Nanobody substitutions against a protein adenylyltransferase

The target is a protein adenylyltransferase, or possibly one domain of it: MKTLSEIHSILSTYKEELRKRYKVKDIGIFGSYVRGEEEEKSDLDILVDFEKDAEIGLLEFVNMENYLSDLLGIKVDLVEKPVLKPRIGRNILKEVIYL

The starting design is a 122-residue nanobody: QVQLQESGGGLVQPGGSLRLSCSASGSIYFIPYMGWYRQALGKQRELVANIASYGYARYIDSVKGRFTISRDNAKNMVYLQMNSLKPEDTAVYFCNAKVLLEGRGPSLYDYWGQGTQVTVSS

A model of the two together, with the target as the first chain:
Amino acid sequence: MKTLSEIHSILSTYKEELRKRYKVKDIGIFGSYVRGEEEEKSDLDILVDFEKDAEIGLLEFVNMENYLSDLLGIKVDLVEKPVLKPRIGRNILKEVIYL
Amino acid sequence: QVQLQESGGGLVQPGGSLRLSCSASGSIYFIPYMGWYRQALGKQRELVANIASYGYARYIDSVKGRFTISRDNAKNMVYLQMNSLKPEDTAVYFCNAKVLLEGRGPSLYDYWGQGTQVTVSS
Repeated sequence: MKTLSEIHSILSTYKEELRKRYKVKDIGIFGSYVRGEEEEKSDLDILVDFEKDAEIGLLEFVNMENYLSDLLGIKVDLVEKPVLKPRIGRNILKEVIYL
Repeated sequence: QVQLQESGGGLVQPGGSLRLSCSASGSIYFIPYMGWYRQALGKQRELVANIASYGYARYIDSVKGRFTISRDNAKNMVYLQMNSLKPEDTAVYFCNAKVLLEGRGPSLYDYWGQGTQVTVSS
């Protein structure tokens, strides 16, 4: 099972490819891995914000989620930043670790 | 702690229409995404449509213009209006939700319905 530090390192290494391939502006980790509550079957929660003019279709979104899952060897749950309203997203934004 | 219940499946002729419904109940704080997947006999489950909490909908290319996903956030309901149905749309359709649970630190959990059969045959 990969640690938060290993996950961070791998994602940081691939940040430029994510920008080029998927138009990712910002990417961060939240959830159980950040809080040290992860178990062997825990999903990795990733917060993503796409470039302003990006038009990410359903297939591209799923492909990115699967790509990250394969890269990390952990099931990734991908969430776009605009989905989070200020009040609802406050706890996520407090704990998120950006790359 | 969250249950999803689908309804609205059935048998229709090609060109027909069906509307699927799904309700989510339980210890729900927020649902970022609701969606519909389908699984044809002998094939893997595939994502058909997804809708974000603020109403942004995405579709696979094969259903664009024929299917419309919508949601009612106050009732935690998601709907799939399926028009111009084709035999290749035959599958079990599953409701999915990515959920933030009440009383927990922020983490996403996937929940699934039991599925509803859609059959399109001449």

Residues are numbered sequentially along each chain, without an antibody numbering scheme. Every structure and every effect on binding here is computed, not measured.

In the starting complex, the binder's CDR1 lies against target V79, E80, V83 and I88. CDR2 covers target I56 to L58, P82 and V83, and framework L47 also meets target L58. CDR3 runs from target R35, I92 and E95 to a charged patch formed by target D43, E65, K75 and D77. Substitutions are always in the binder, and each is made on the best design so far.

1. Q: In CDR3, G105 only grazes target R35, while D110 forms a salt bridge with target K75 but sits near target D43 and D77. Going by the prediction, would I regret ordering G105N+D110N? A: Not really; predicted binding is about unchanged, so neither substitution is kept. N105 packs against target R35, and N110 trades the salt bridge and the nearby like charges for a hydrogen bond to target D77. Binder P106 loses touch with target E95. Gains and losses may cancel.

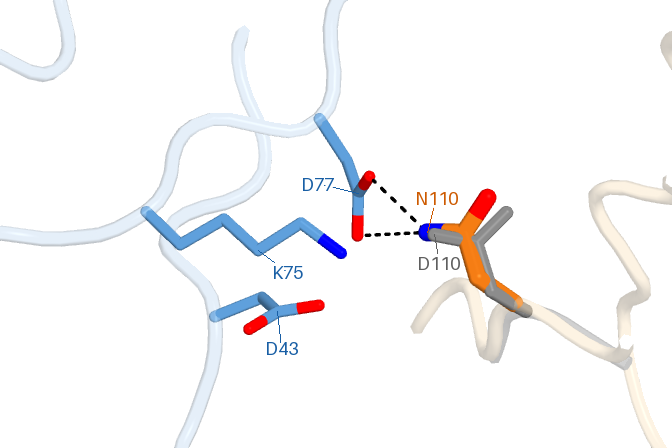
D110N beside target D43, K75 and D77, with the old side chain gray, the new one orange and target residues blue. These views use one predicted model apiece and draw its polar contacts as dashes; the discussion ignores those that don't recur across predictions.

2. Q: Y33 in CDR1 rests on target V79 and V83 and hydrogen-bonds to both the side chain and backbone of target E80. Is Y33N predicted to bind more tightly than the best design so far? A: No, far less tightly. The complex can no longer be modelled with confidence. Asparagine probably lacks both the reach to bond with target E80 and the surface to cover the valines.

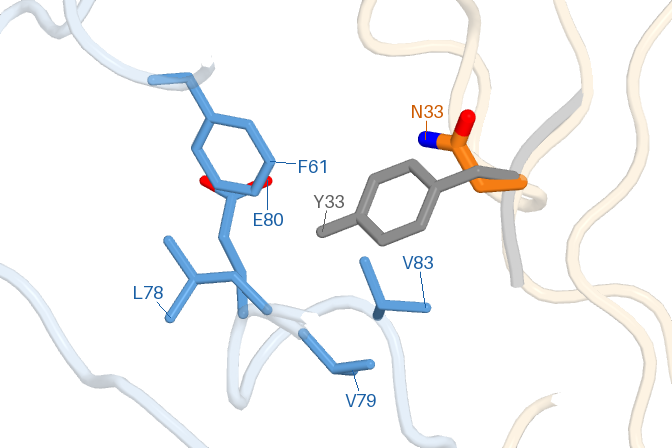
Y33N laid onto the earlier design's pose, with target F61, V79, E80 and V83.

3. Q: Next to G105, P106 touches target N91, I92 and E95, and its backbone hydrogen-bonds to target R35. Before I order G105Q+P106V, is it expected to hurt binding? A: No, it is essentially neutral. Q105 brushes target N91 and I92, and V106 leans on target R35 and I92. The loop's hydrogen bonds to target R35 and D45 disappear, as does binder K98's salt bridge with target E65. The contacts do not explain why this costs so little.

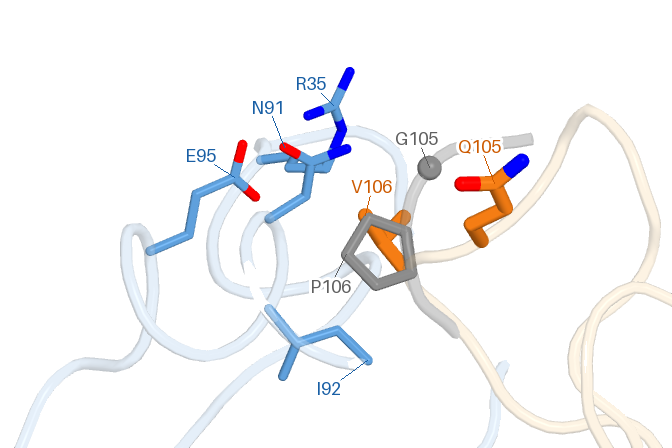
G105Q+P106V with target R35, N91, I92 and E95.

4. Q: Y33 bonds to target E80, while L108 in CDR3 sits against target F30, D77 and V79 and makes a backbone hydrogen bond to target D45. Is the modelled interaction likely to be reinforced by Y33F+L108V? A: No, it is likely to be badly undermined. No reliable placement emerges for the binder. Phenylalanine lacks tyrosine's hydrogen-bonding hydroxyl and valine is shorter than leucine, so either or both could be responsible.

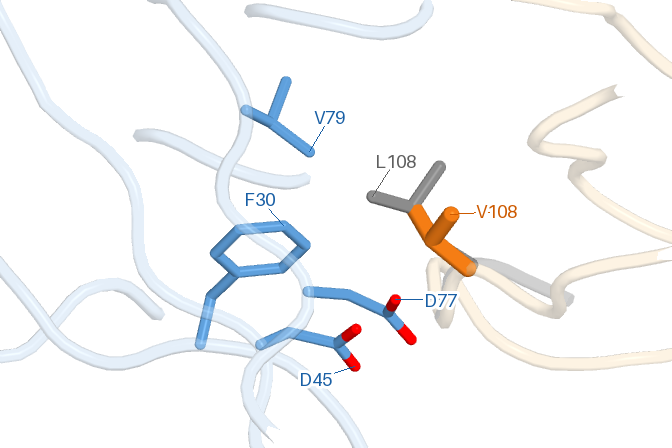
L108V with target F30, D45, D77 and V79.

5. Q: Y54 in CDR2 lies over target P82 and V83. What is the predicted binding consequence of Y54W? A: Essentially unaltered binding. Tryptophan covers the same target residues, which suggests that a larger ring finds nothing more to grip.

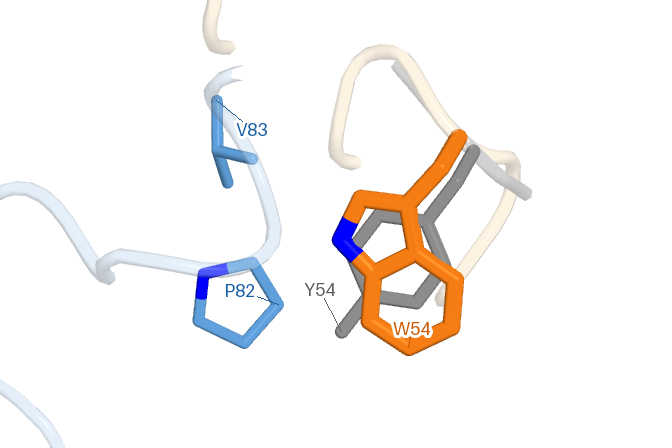
Y54W with target P82 and V83.

6. Q: Y29 in CDR1 leans on target I88. How is Y29R predicted to bind compared with the best design so far? A: Much the same. Arginine makes no lasting contact with the target, and binder P106 loses target E95. The tyrosine's contact with that isoleucine apparently contributes little.

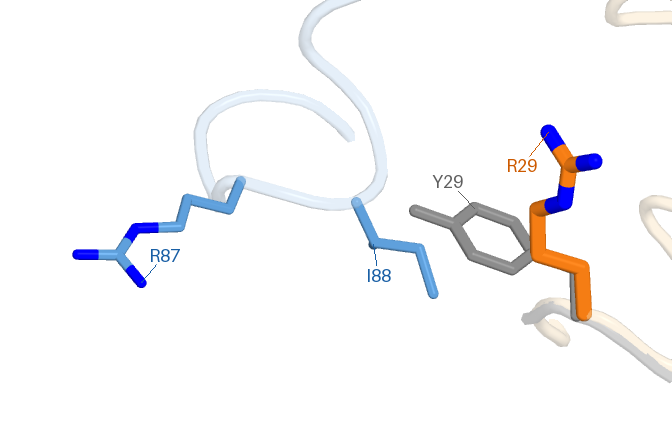
Y29R with target R87 and I88.

7. Q: D110 still pairs with target K75, close to the acidic target D43 and D77. Do the predictions suggest I would regret ordering D110N alone? A: No, predicted binding improves, and this becomes the best design so far. N110 hydrogen-bonds to target D77. Binder K98 gains a hydrogen bond to the backbone of target L78 and no longer sits close to target K75. Relieving repulsion probably outweighs the lost salt bridge, and G105N may have masked that benefit in design 1.

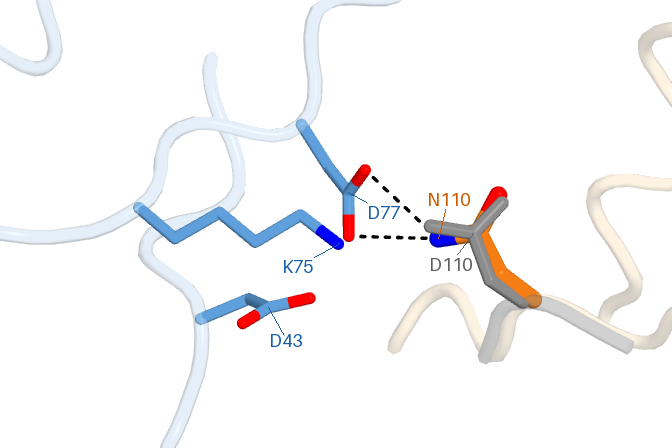
D110N with target D43, K75 and D77.

8. Q: With N110 in place, Y33 touches target F61 as well as V79 and V83, and keeps its bonds to target E80. Is Y33H predicted to bind more tightly than the best design so far? A: No, less tightly. Histidine retains target F61 and the bond to the E80 side chain, but loses the valines and the backbone bond. Binder K98 also loses its salt bridge with target D77. A smaller polar ring seems to do only part of tyrosine's job.

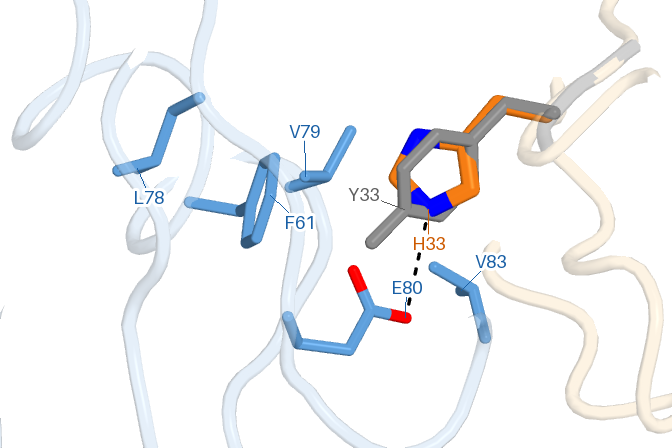
Y33H with target F61, L78, V79, E80 and V83.

9. Q: L108 now nestles among target F30, D45, D77 and V79. Before L108P goes on the order sheet, is it expected to hurt binding? A: Yes, predicted binding suffers. Proline reaches only target F30 and D45. Binder P106 now packs on target R35 instead of hydrogen-bonding to it, and N110 loses its bond to target D77. The short, rigid residue probably underfills the site and distorts the loop.

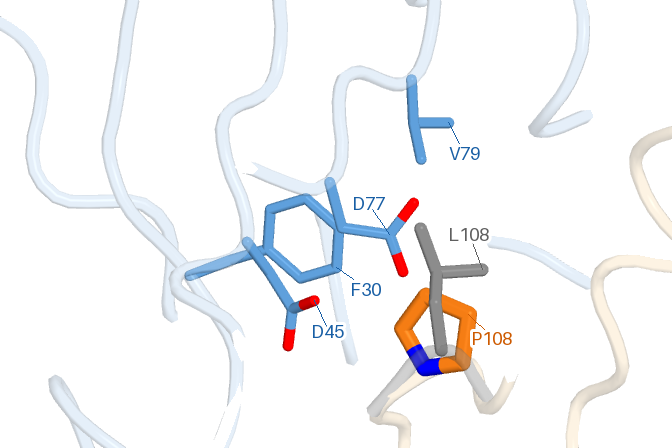
L108P with target F30, D45, D77 and V79.

10. Q: Y29 rests on target I88, and Y56 in CDR2 only skims target I56. Is the modelled interaction likely to be reinforced by Y29W+Y56A? A: Yes, likely reinforced, and both substitutions are carried forward. W29 spans target I88 and N91, while A56 makes no stable contact. Binder F30 gains target K85 and A52 gains target V83, though R58 loses target G57 and P106 loses target N91. The broader ring may help, as may shedding a little-used tyrosine, but the effects cannot be separated.

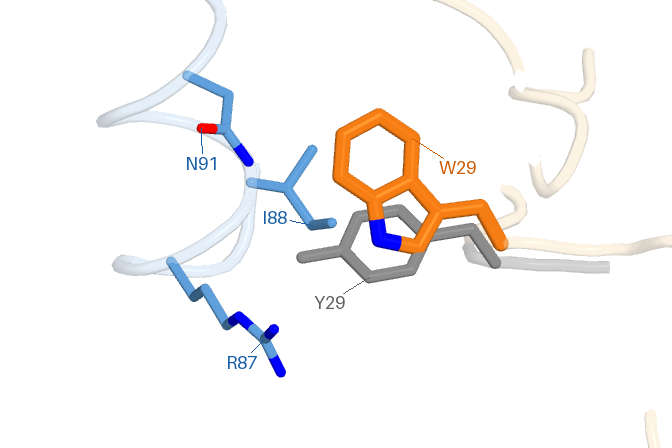
Y29W with target R87, I88 and N91.

11. Q: P106 now sits against target F30, I92 and E95, with its backbone bonded to target R35. What is the predicted binding consequence of P106L? A: Greatly reduced binding. Leucine keeps the backbone bond and touches target N91 and I92, but not target F30 or E95. Binder L47 gains target V62, while W29, P32 and A52 lose target N91, V79 and V83, respectively. Since valine is tolerated alongside G105Q in design 3, leucine's extra length may be what shifts the binder.

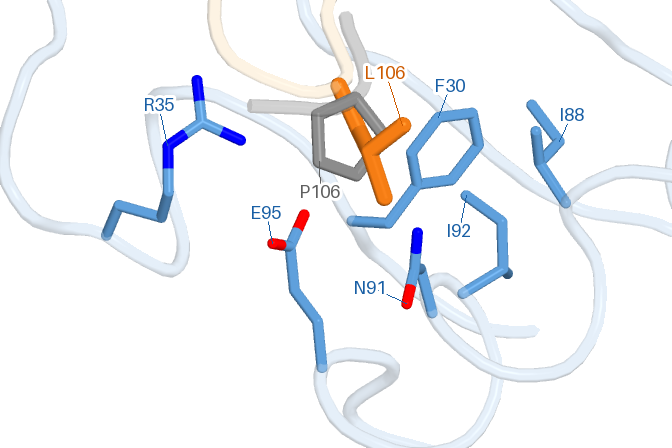
P106L with target F30, R35, I88, N91, I92 and E95.

12. Q: The binder's F30, in CDR1, fits against target L84, K85 and I88. How is F30W predicted to bind compared with the best design so far? A: More weakly. Tryptophan adds a hydrogen bond to the backbone of target V83 but gives up target L84, and binder P32 replaces A52 against target V83. The bulkier ring probably fits less snugly, at a cost the new bond does not repay.

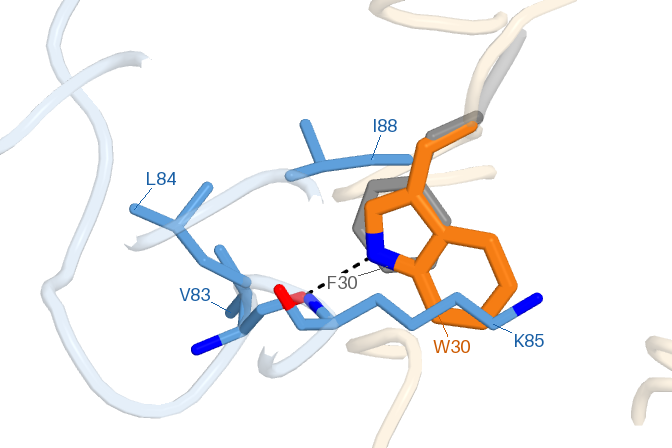
F30W with target V83, L84, K85 and I88.

13. Q: S107 in CDR3 hydrogen-bonds to target R35. Judging by the model, is S107T something I would regret ordering? A: Probably; predicted binding gets worse. Threonine keeps the bond. Elsewhere, binder Y54 gains target K85 as binder F30 loses it, and R58 regains target G57. These changes offer no clear explanation, although the added methyl group may crowd the loop.

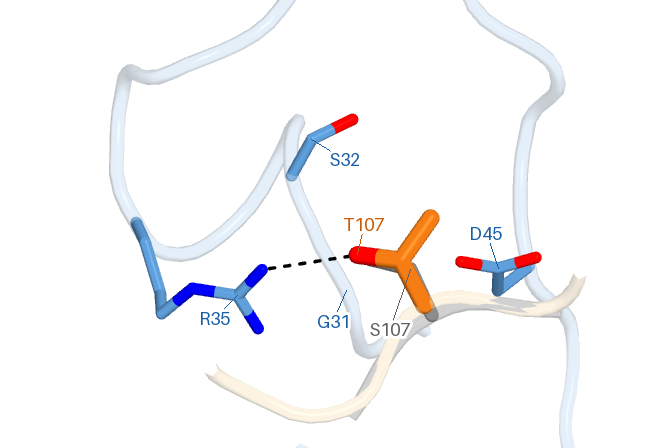
S107T with target G31, S32, R35 and D45.

14. Q: R58 in CDR2 forms a salt bridge with target E80, hydrogen-bonds to the backbone of target I56 and lies along target L58. Is R58L predicted to bind more tightly than the best design so far? A: No, less tightly. The new leucine keeps only the contact with target L58, and binder L108 loses target D45. The arginine's charged tip evidently matters beyond the packing a leucine can supply.

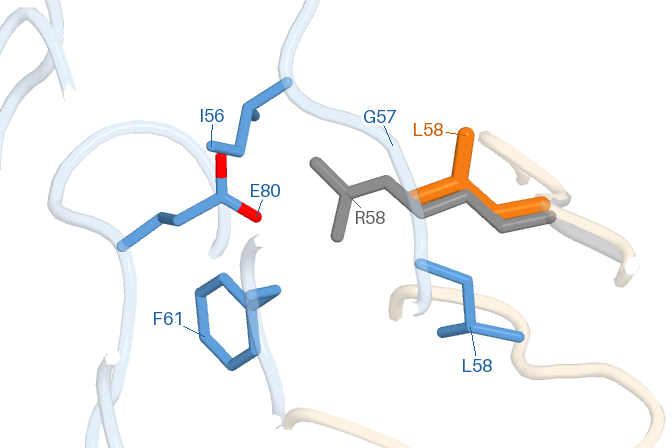
R58L with target I56, G57, L58, F61 and E80.

15. Q: L100 in CDR3 now makes only glancing contact with target I88. Before I order L100V, is it expected to hurt binding? A: Yes, predicted binding suffers greatly. Valine has no persistent target contact, and binder P32, Y33 and A52 lose target V79, F61 and V83, respectively. The leucine's own contact seems too slight to explain this, so it may support the shape of the binding loops.

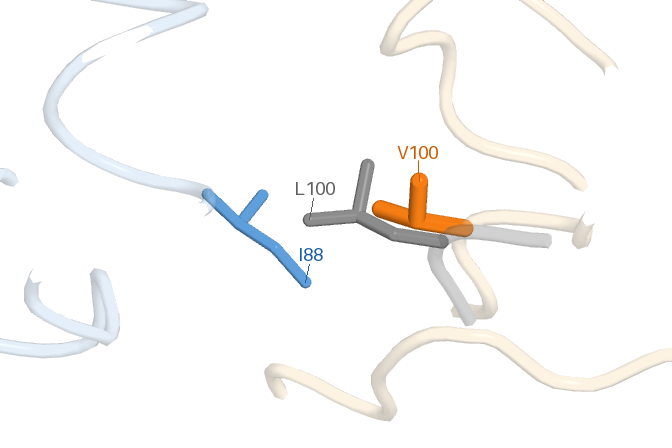
L100V with target I88.

16. Q: Y54 covers target P82 and V83 and now also hydrogen-bonds to the backbone of target L84. Is the modelled interaction likely to be reinforced by Y54N? A: Yes, likely reinforced, so the substitution is kept. Asparagine only brushes target P82 and V83, so its contacts do not account for the gain. Since tryptophan adds nothing here in design 5, an aromatic ring seems unnecessary, and a smaller residue may let its neighbours settle.

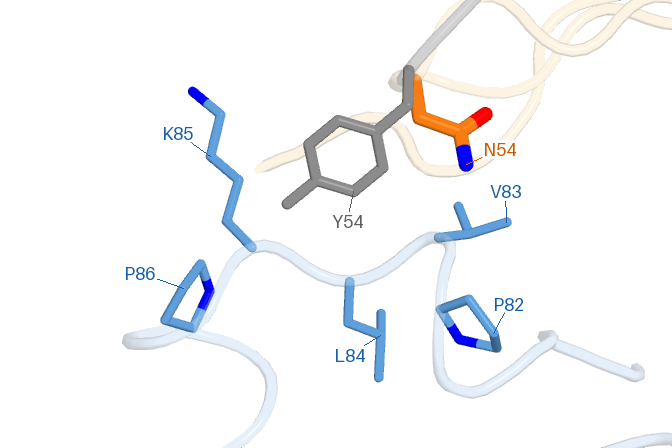
Y54N with target P82, V83, L84, K85 and P86.

The best design overall is design 16, which carries Y29W+Y54N+Y56A+D110N. It has a confidently modelled interface and is predicted to bind far better than the starting design.

Its sequence is: QVQLQESGGGLVQPGGSLRLSCSASGSIWFIPYMGWYRQALGKQRELVANIASNGAARYIDSVKGRFTISRDNAKNMVYLQMNSLKPEDTAVYFCNAKVLLEGRGPSLYNYWGQGTQVTVSS

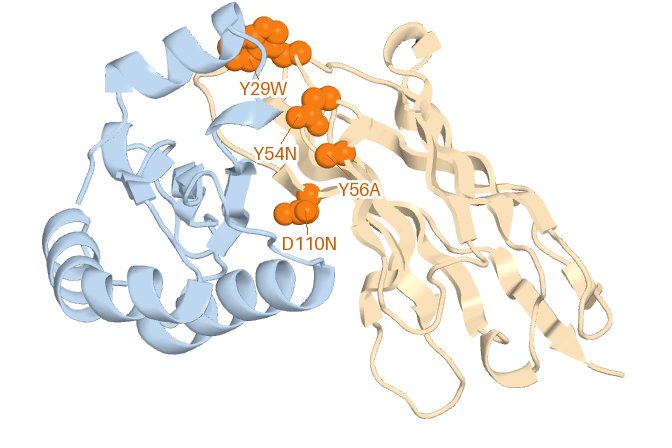
The whole final complex, with the target pale blue, the binder pale orange and side chains that differ from the start as orange spheres.

For this target, the predictions favor a binder that covers the hydrophobic surface while satisfying the polar groups beside it. Tyrosine at binder position 33 does both, spanning target F61, V79 and V83 and bonding to target E80, which also pairs with the binder's arginine at 58. Phenylalanine at 30 suits target L84, K85 and I88, and leucine at 108 suits the site around target F30 and V79. Near target D77, the favored arrangement is lysine at 98 with a neutral amide at 110. Compact proline and serine at 106 and 107 engage target R35, and leucine at 100 is worth keeping despite its slight contact.

At the edges, the predictions favor asparagine at 54, and tryptophan at 29 together with alanine at 56. They argue against an acidic residue at 110, smaller side chains at 33, 100 or 108, and removing the charge at 58. Extra bulk is also disfavored, in the form of tryptophan at 30, leucine at 106 or threonine at 107.